# Fitting a nanobody to a helical face of a DUF4325 protein

A surface that mixes charged and greasy side chains poses a chemical problem: a binder must cover the nonpolar patches without stranding the charges beside them. The target here, a bacterial DUF4325 domain-containing protein, offers such a surface, mostly on helices. The binder is a 113-residue nanobody.

Target sequence: MTVYNFAEKFCKAPGPRTENIGPCSGEKFRVEVLEKWFEAGDPIEIDVSDTVLNFGPSFLSEAFGKIAIKFGEKRFYEIIHVSDKGNRNKKLKELIIKHVTIALSKSK

Starting nanobody: DVQLVESGGGLVQPGGSLRLSCAASESAFKGYIMAWYRQGPGEQRELVAVINPQGDVFYADSVKGRFTISRDNAKNMVYLLMSNLRPEDTAVYYCNRHGQGPWGQGTQVTVSS

Predicted starting complex, target first:
């Protein structure tokens, strides 16, 4: 399984919801990174150990919430994995579950 | 069809424990998140705990450290182990995938001295 180091490959910190608000956005991560993974169909392990800030609800909803709505819950958990390394990754696992569950509860 | 049936509720004293069960059809269970919600008197339904297919979990702050969600893939069952129960945990508890229904009848948990 390919490991994607968020700080190295994307940004040192997650940004706002959309790129017009600011850089490193949930929108940019979704469109430029996540959608390509889902189109390729390869499982990816995200590692956020080296990030300098926590992920906010706007980033999580825009990136992970919207990708889960687009590709469906079962497909989402087939592709998206998070590293077991450290507290930042543990927190990200919890936040992804929370925000994906909220996003799916509102779609239909 | 998605079918989810809750059981295991009851009357307990503060500090007590209960284990709730949710029986799901295979099509509702395999590859999906499973979640517990609750609705207290005069309150809106709120998310309590979630477990994804990978076994990662999320808990609402009000129950973190006291409740444990788990799943049994062989039986298509989801459980909620509730410990150190408080009067504010009194609610009807529901299992669901996304919180959009269909909702079962739920199982009543009453915490009263």
């Amino acid at each position: 399984m390919t490991v994607y180091n968020f700080a190295e490959k994307f940004c040192k910190a997650p940004g706002p919801r959309t790129e017009n608000i600011g850089p490193c956005s949930g929108e940019k991560f979704r469109v430029e990174v996540l959608e390509k993974w889902f189109e390729a169909g390869d499982p990816i392990e995200i590692d956020v150990s080296d990030t300098v800030l926590n992920f906010g609800p706007s980033f999580l909803s825009e990136a992970f919430g919207k990708i889960a709505i687009k590709f469906g819950e079962k497909r989402f958990y087939e592709i998206i994995h998070v590293s077991d390394k450290g507290n930042r990754n543990k927190k990200l696992k919890e936040l992804i579950i929370k925000h994906v569950t909220i996003a799916l509860s509102k779609s239909k | 069809d998605v079918q989810l049936v809750e059981s295991g509720g009851g009357l307990v004293q503060p500090g007590g424990s209960l284990r709730l069960s949710c029986a799901a059809s295979e099509s509702a269970f395999k590859g999906y998140i499973m979640a517990w919600y609750r609705q207290g008197p005069g309150e809106q339904r709120e998310l309590v705990a979630v477990i994804n297919p990978q076994g990662d979990v999320f808990y609402a702050d009000s129950v973190k450290g006291r409740f444990t969600i788990s799943r049994d893939n062989a039986k298509n069952m989801v459980y909620l182990l509730m410990s150190n129960l408080r009067p504010e945990d009194t609610a009807v508890y529901y299992c669901n995938r996304h919180g959009q229904g269909p909702w079962g009848q739920g199982t009543q948990v009453t915490v009263s001295s």

All structures and binding effects here come from computation rather than measurement. Numbering is sequential along each chain, not by an antibody scheme. Each variant is compared with the parent, the best design so far.

## 1. N52I/Q100W

Binder Asn52, in CDR2, packs against target Tyr77 and Ile97. Binder Gln100, in CDR3, hydrogen-bonds to the target backbone at Leu104, Ser105 and Ser107. In silico, affinity falls far below the parent's, and no reliable pose emerges. Losing either amide could be responsible.

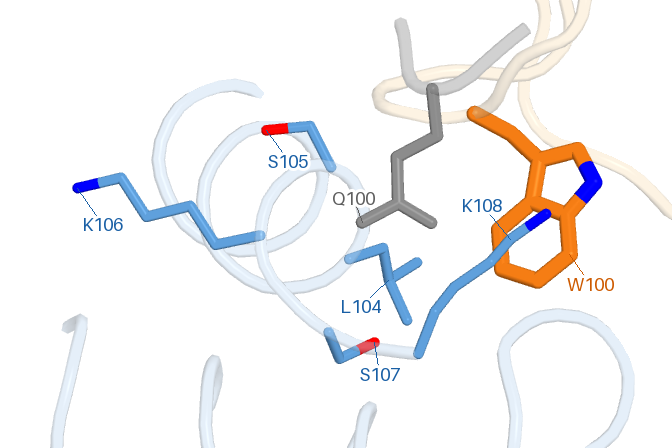
Q100W laid onto the parent's pose near target Leu104 to Lys108, with the old side chain gray, the new one orange and target residues blue. The close-ups each come from a single predicted structure, whose polar contacts are dashed; the text follows the consensus of the predictions, so the two can differ.

## 2. N52T/D56F

Binder Asn52 rests on target Tyr77 and Ile97, while Asp56, also in CDR2, forms a salt bridge with target Lys93. This variant is a much weaker predicted binder, with no dependable placement. Phenylalanine cannot pair with lysine's charge, though threonine may share the blame.

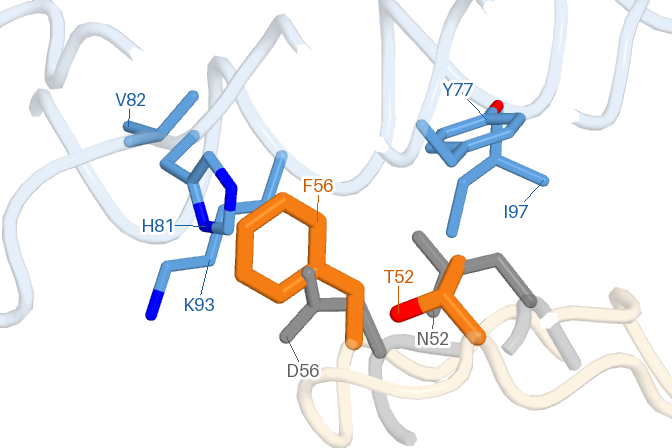
N52T/D56F with target Tyr77, His81, Lys93 and Ile97.

## 3. Y32L/F58Y

Binder Tyr32, in CDR1, lies against target Glu73 and Lys74; Phe58, in CDR2, against target Ile97 and Lys98. Swapped into the parent, these mutations leave predicted binding about the same. Both new residues keep those partners, suggesting some tolerance among bulky side chains. The parent stays.

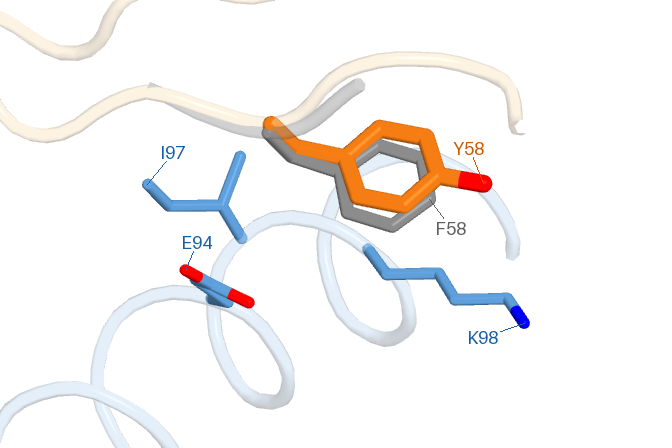
F58Y beside target Glu94, Ile97 and Lys98.

## 4. P53I/Q54S

In CDR2, Pro53 packs on target Tyr77. Gln54 hydrogen-bonds to target His81 and the backbone of Tyr77 and Ile80. Computed affinity drops sharply, and the pose is uncertain. Serine is probably too short for those bonds, and losing proline may loosen the loop.

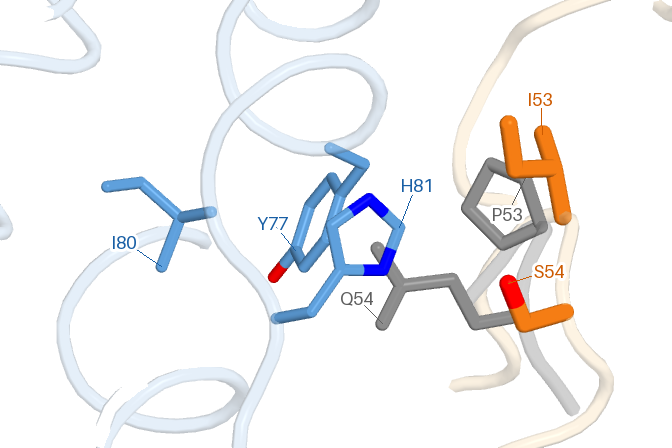
P53I/Q54S with target Tyr77, Ile80 and His81.

## 5. Q54F/D56E

Binder Gln54 bonds to the target around Ile80 and His81, and Asp56 pairs with target Lys93. The variant is predicted to bind far more weakly and has no trustworthy pose. Glutamate preserves the charge, so the lost amide is the likelier, though unproven, cause.

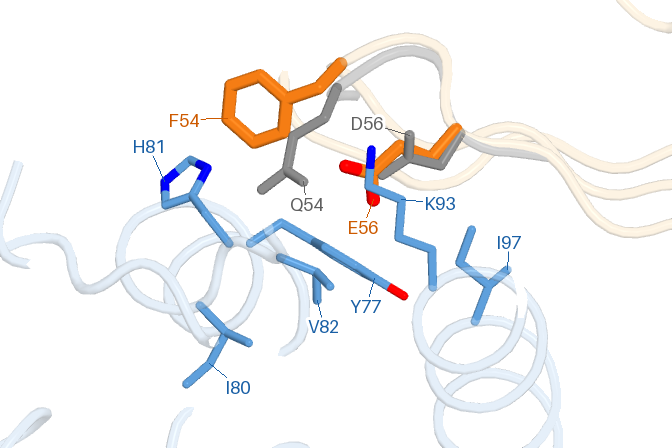
Q54F/D56E with target Tyr77, Ile80, His81 and Lys93.

## 6. V50T/P53S

In CDR2, Val50 touches target Ile97 and Pro53 touches target Tyr77. Together the mutations severely impair modelled binding, leaving no settled pose. Both put hydroxyls at nonpolar contacts, where burial may be costly.

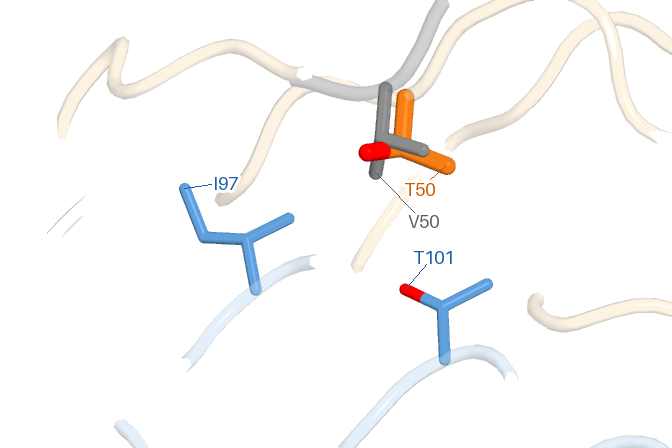
V50T beside target Ile97 and Thr101.

## 7. H98N/Q100R

In CDR3, His98 packs on target Leu104, and Gln100 bonds to the nearby target backbone. In silico, affinity declines. Asn98 keeps the Leu104 contact, but Arg100 loses the backbone bonds and only grazes target Lys108. Binder Ile33 also leaves target Thr101. The missing bonds seem the likeliest cost.

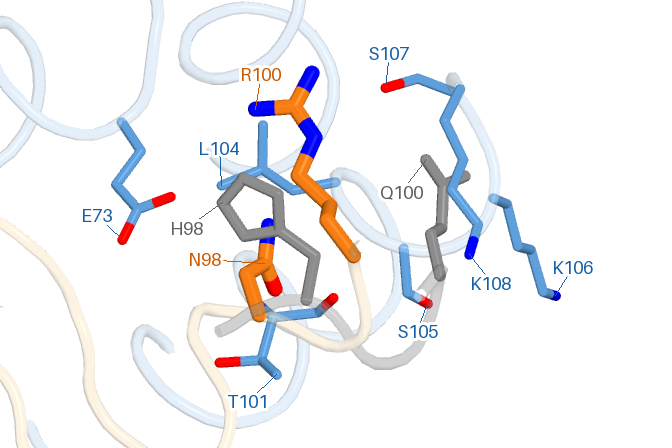
H98N/Q100R with target Glu73, Thr101 and Leu104 to Lys108.

## 8. I33A/V50L

Ile33, in CDR1, packs on target Glu73, Tyr77 and Thr101, and its backbone hydrogen-bonds to Glu73. Binder Val50 touches target Ile97. This variant is a stronger predicted binder and becomes the parent.

Ala33 keeps the backbone bond and the Tyr77 contact, while Leu50 reaches both Ile97 and Thr101. Leucine may fill space that alanine vacates. The gain comes although binder Phe58 leaves Ile97 and framework Lys64 loses its salt bridge to target Glu94.

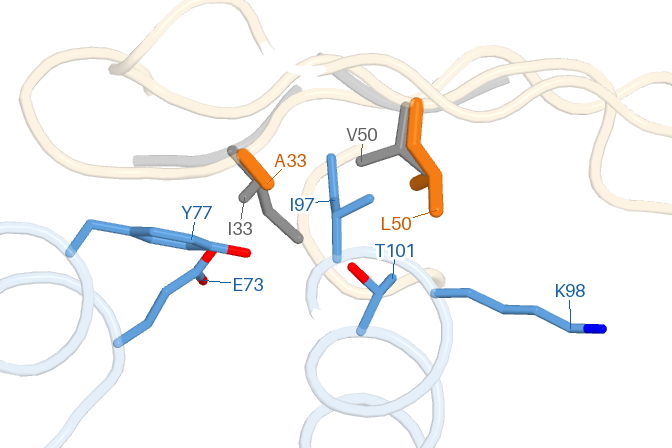
I33A/V50L with target Glu73, Tyr77, Ile97 and Thr101.

## 9. Q54K/F58D

Binder Gln54 bonds to the backbone of target Tyr77 and Ile80, and Phe58 now rests on target Lys98. The swap greatly weakens predicted binding, and no convincing pose remains. Lysine cannot accept hydrogen bonds as an amide does, and aspartate lacks the ring's packing surface; either could matter.

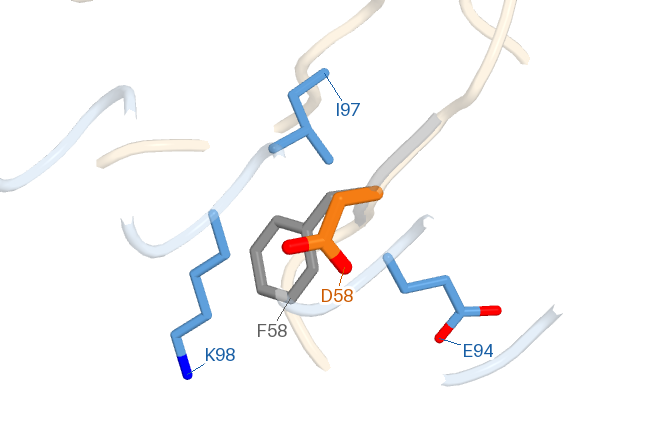
F58D laid onto the parent's pose near target Glu94, Ile97 and Lys98.

## 10. P53E/H98R

Binder Pro53 sits on target Tyr77. Binder His98 packs on target Leu104 and now hydrogen-bonds to Glu73. Modelled affinity falls steeply, with the placement unresolved. Arginine could in principle pair with Glu73, but its length, or the loss of proline, may outweigh that.

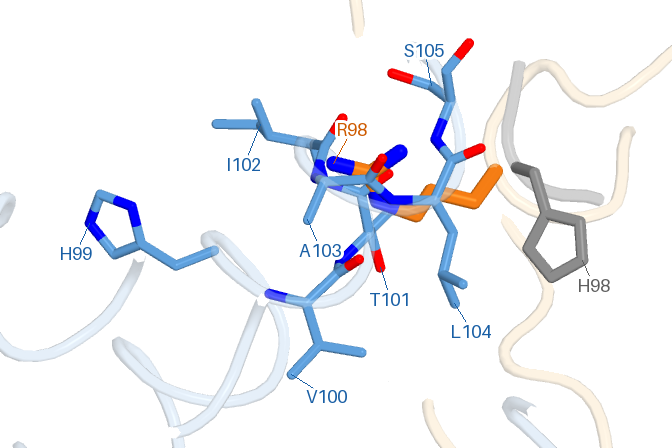
H98R laid onto the parent's pose near target His99 to Ser105.

## 11. H98N/G101E

Binder His98 contacts target Glu73 and Leu104, whereas Gly101, also in CDR3, has no steady partner. The variant is a stronger computed binder and becomes the parent. Asn98 keeps both interactions and Glu101 adds no lasting one, so contacts do not explain the gain. H98N's earlier showing may therefore reflect Q100R, though the parent differed.

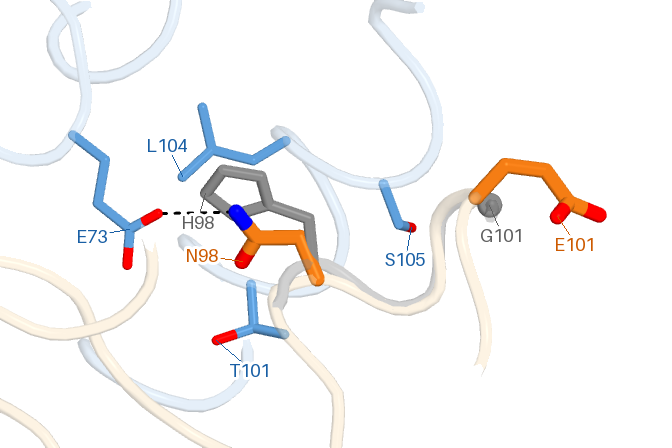
H98N/G101E with target Glu73, Thr101, Leu104 and Ser105.

## 12. P53S/F58E

Binder Pro53 and Phe58 pack on target Tyr77 and Lys98, respectively. Replacing them cuts predicted binding drastically and leaves no reliable pose. Any attraction between glutamate and Lys98 apparently cannot offset losing both rings.

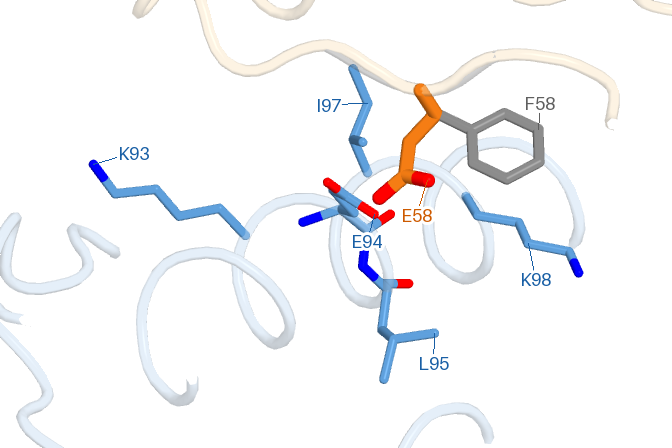
F58E laid onto the parent's pose near target Lys93, Glu94, Ile97 and Lys98.

## 13. N52W/Q54E

Binder Asn52 lies against target Tyr77 and Ile97, and Gln54 bonds to target His81 and the adjacent backbone. In silico, affinity is far lower and the pose is in doubt. Tryptophan may crowd the site, while glutamate keeps glutamine's shape but cannot donate hydrogen bonds.

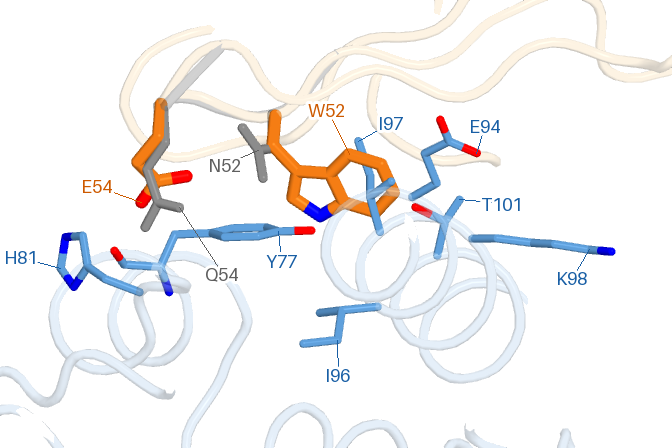
N52W/Q54E laid onto the parent's pose near target Tyr77, His81 and Ile97.

## 14. G31V/F58I

Gly31, in CDR1, brushes target Glu73, Lys74 and Tyr77; binder Phe58 packs on target Lys98. This variant is a much weaker predicted binder. Val31 meets Lys74, and Ile58 shifts to Glu94 and Ile97. Meanwhile binder Tyr32, Ala33 and Asn98 lose their packing on target Lys74, Tyr77 and Leu104, respectively. The branched side chains may unseat the nanobody.

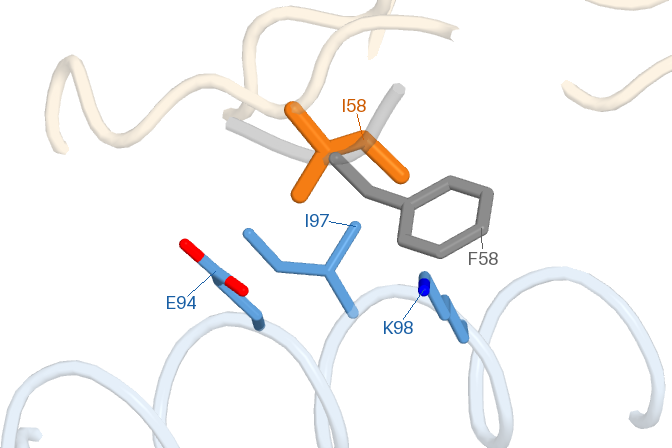
F58I beside target Glu94, Ile97 and Lys98.

## 15. G99Y/Q100R

In CDR3, Gly99 has no steady contact, and Gln100 bonds to the backbone of target Leu104 and Ser105. Swapped into the parent, the pair impairs modelled binding. Tyr99 finds no lasting partner, while Arg100 gives up the bonds and presses against target Lys108. Lost bonds and like-charge repulsion plausibly contribute.

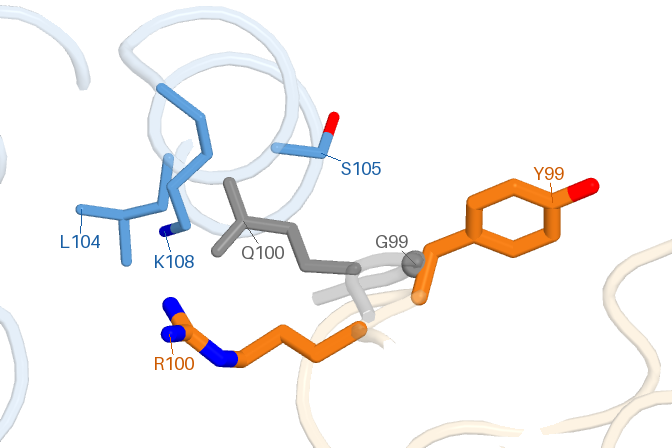
G99Y/Q100R with target Leu104, Ser105 and Lys108.

## 16. V57T/G99N

Val57, in CDR2, only skims target Glu94 and Ile97, and binder Gly99 has no stable partner. Computed affinity improves, and the variant becomes the parent. Thr57 stays peripheral and Asn99 just grazes target Ser105, so contacts offer little explanation. Polar groups may simply suit these edge positions.

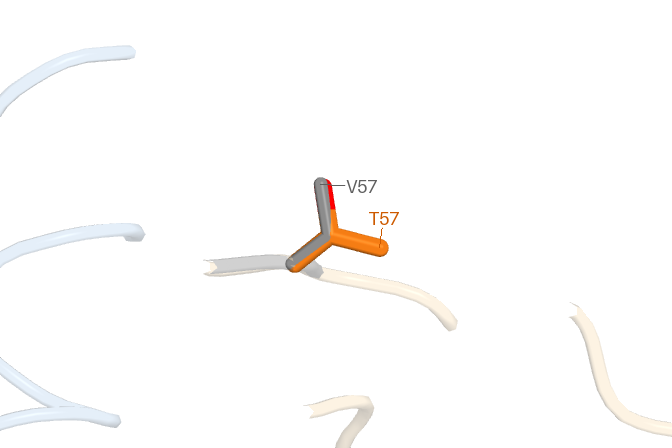
V57T, with no target residue close enough to be drawn.

## 17. F58Y/N98G

Binder Phe58 packs on target Lys98, and binder Asn98 bonds to target Glu73 and touches Leu104. The variant is a weaker predicted binder. Tyr58 retains its contact, but Gly98 loses both interactions, and binder Gln100 loses its bond to the Leu104 backbone. Since F58Y appeared earlier in a neutral pair, glycine is the likelier cause.

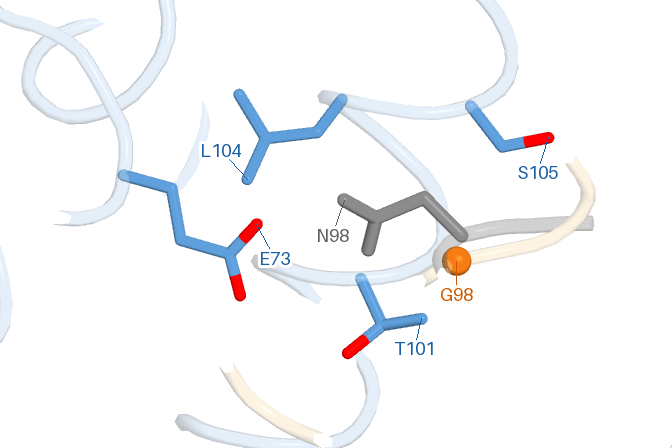
N98G with target Glu73, Thr101, Leu104 and Ser105.

## The resulting design

Variant 16 is the overall best, carrying I33A/V50L/V57T/H98N/G99N/G101E. It is predicted to bind far better than the starting nanobody, with a confidently modelled interface.

Final nanobody: DVQLVESGGGLVQPGGSLRLSCAASESAFKGYAMAWYRQGPGEQRELVALINPQGDTFYADSVKGRFTISRDNAKNMVYLLMSNLRPEDTAVYYCNRNNQEPWGQGTQVTVSS

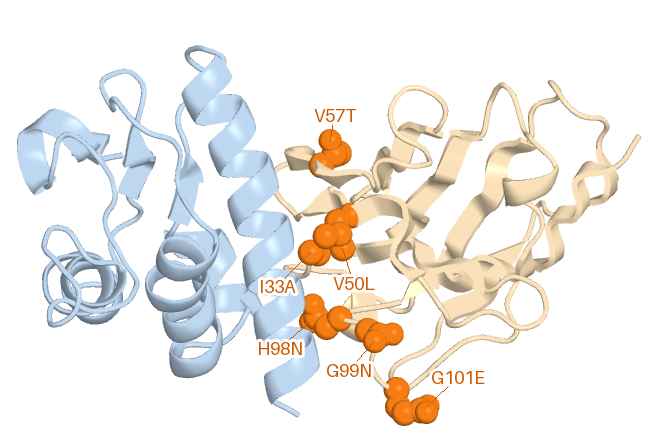
The final complex, with the target pale blue, the binder pale orange and the side chains that differ from the start as orange spheres.

## What this target wants

Because every variant changes a pair of residues, single-position preferences remain inferences. The predictions favor keeping the CDR2 core: Asn52 and Pro53 against target Tyr77, the Gln54 amide bonded to target His81 and nearby backbone, and Asp56 paired with target Lys93. Binder position 58 appears to need an aromatic ring on target Lys98.

They also favor small Ala33, its backbone bonded to target Glu73, together with larger Leu50 covering target Ile97 and Thr101. Binder position 32 seems to accept tyrosine or leucine against target Glu73 and Lys74. In CDR3, the favored residues are a compact polar one at 98, reaching target Glu73 and Leu104, and glutamine at 100 for the backbone of target Leu104 and Ser105. Binder positions 57, 99 and 101 accommodate polar side chains.

The predictions argue against disturbing binder residues 52 to 54, putting acids or isoleucine at 58, using glycine or arginine at 98, and placing a positive charge at 100 beside target Lys108.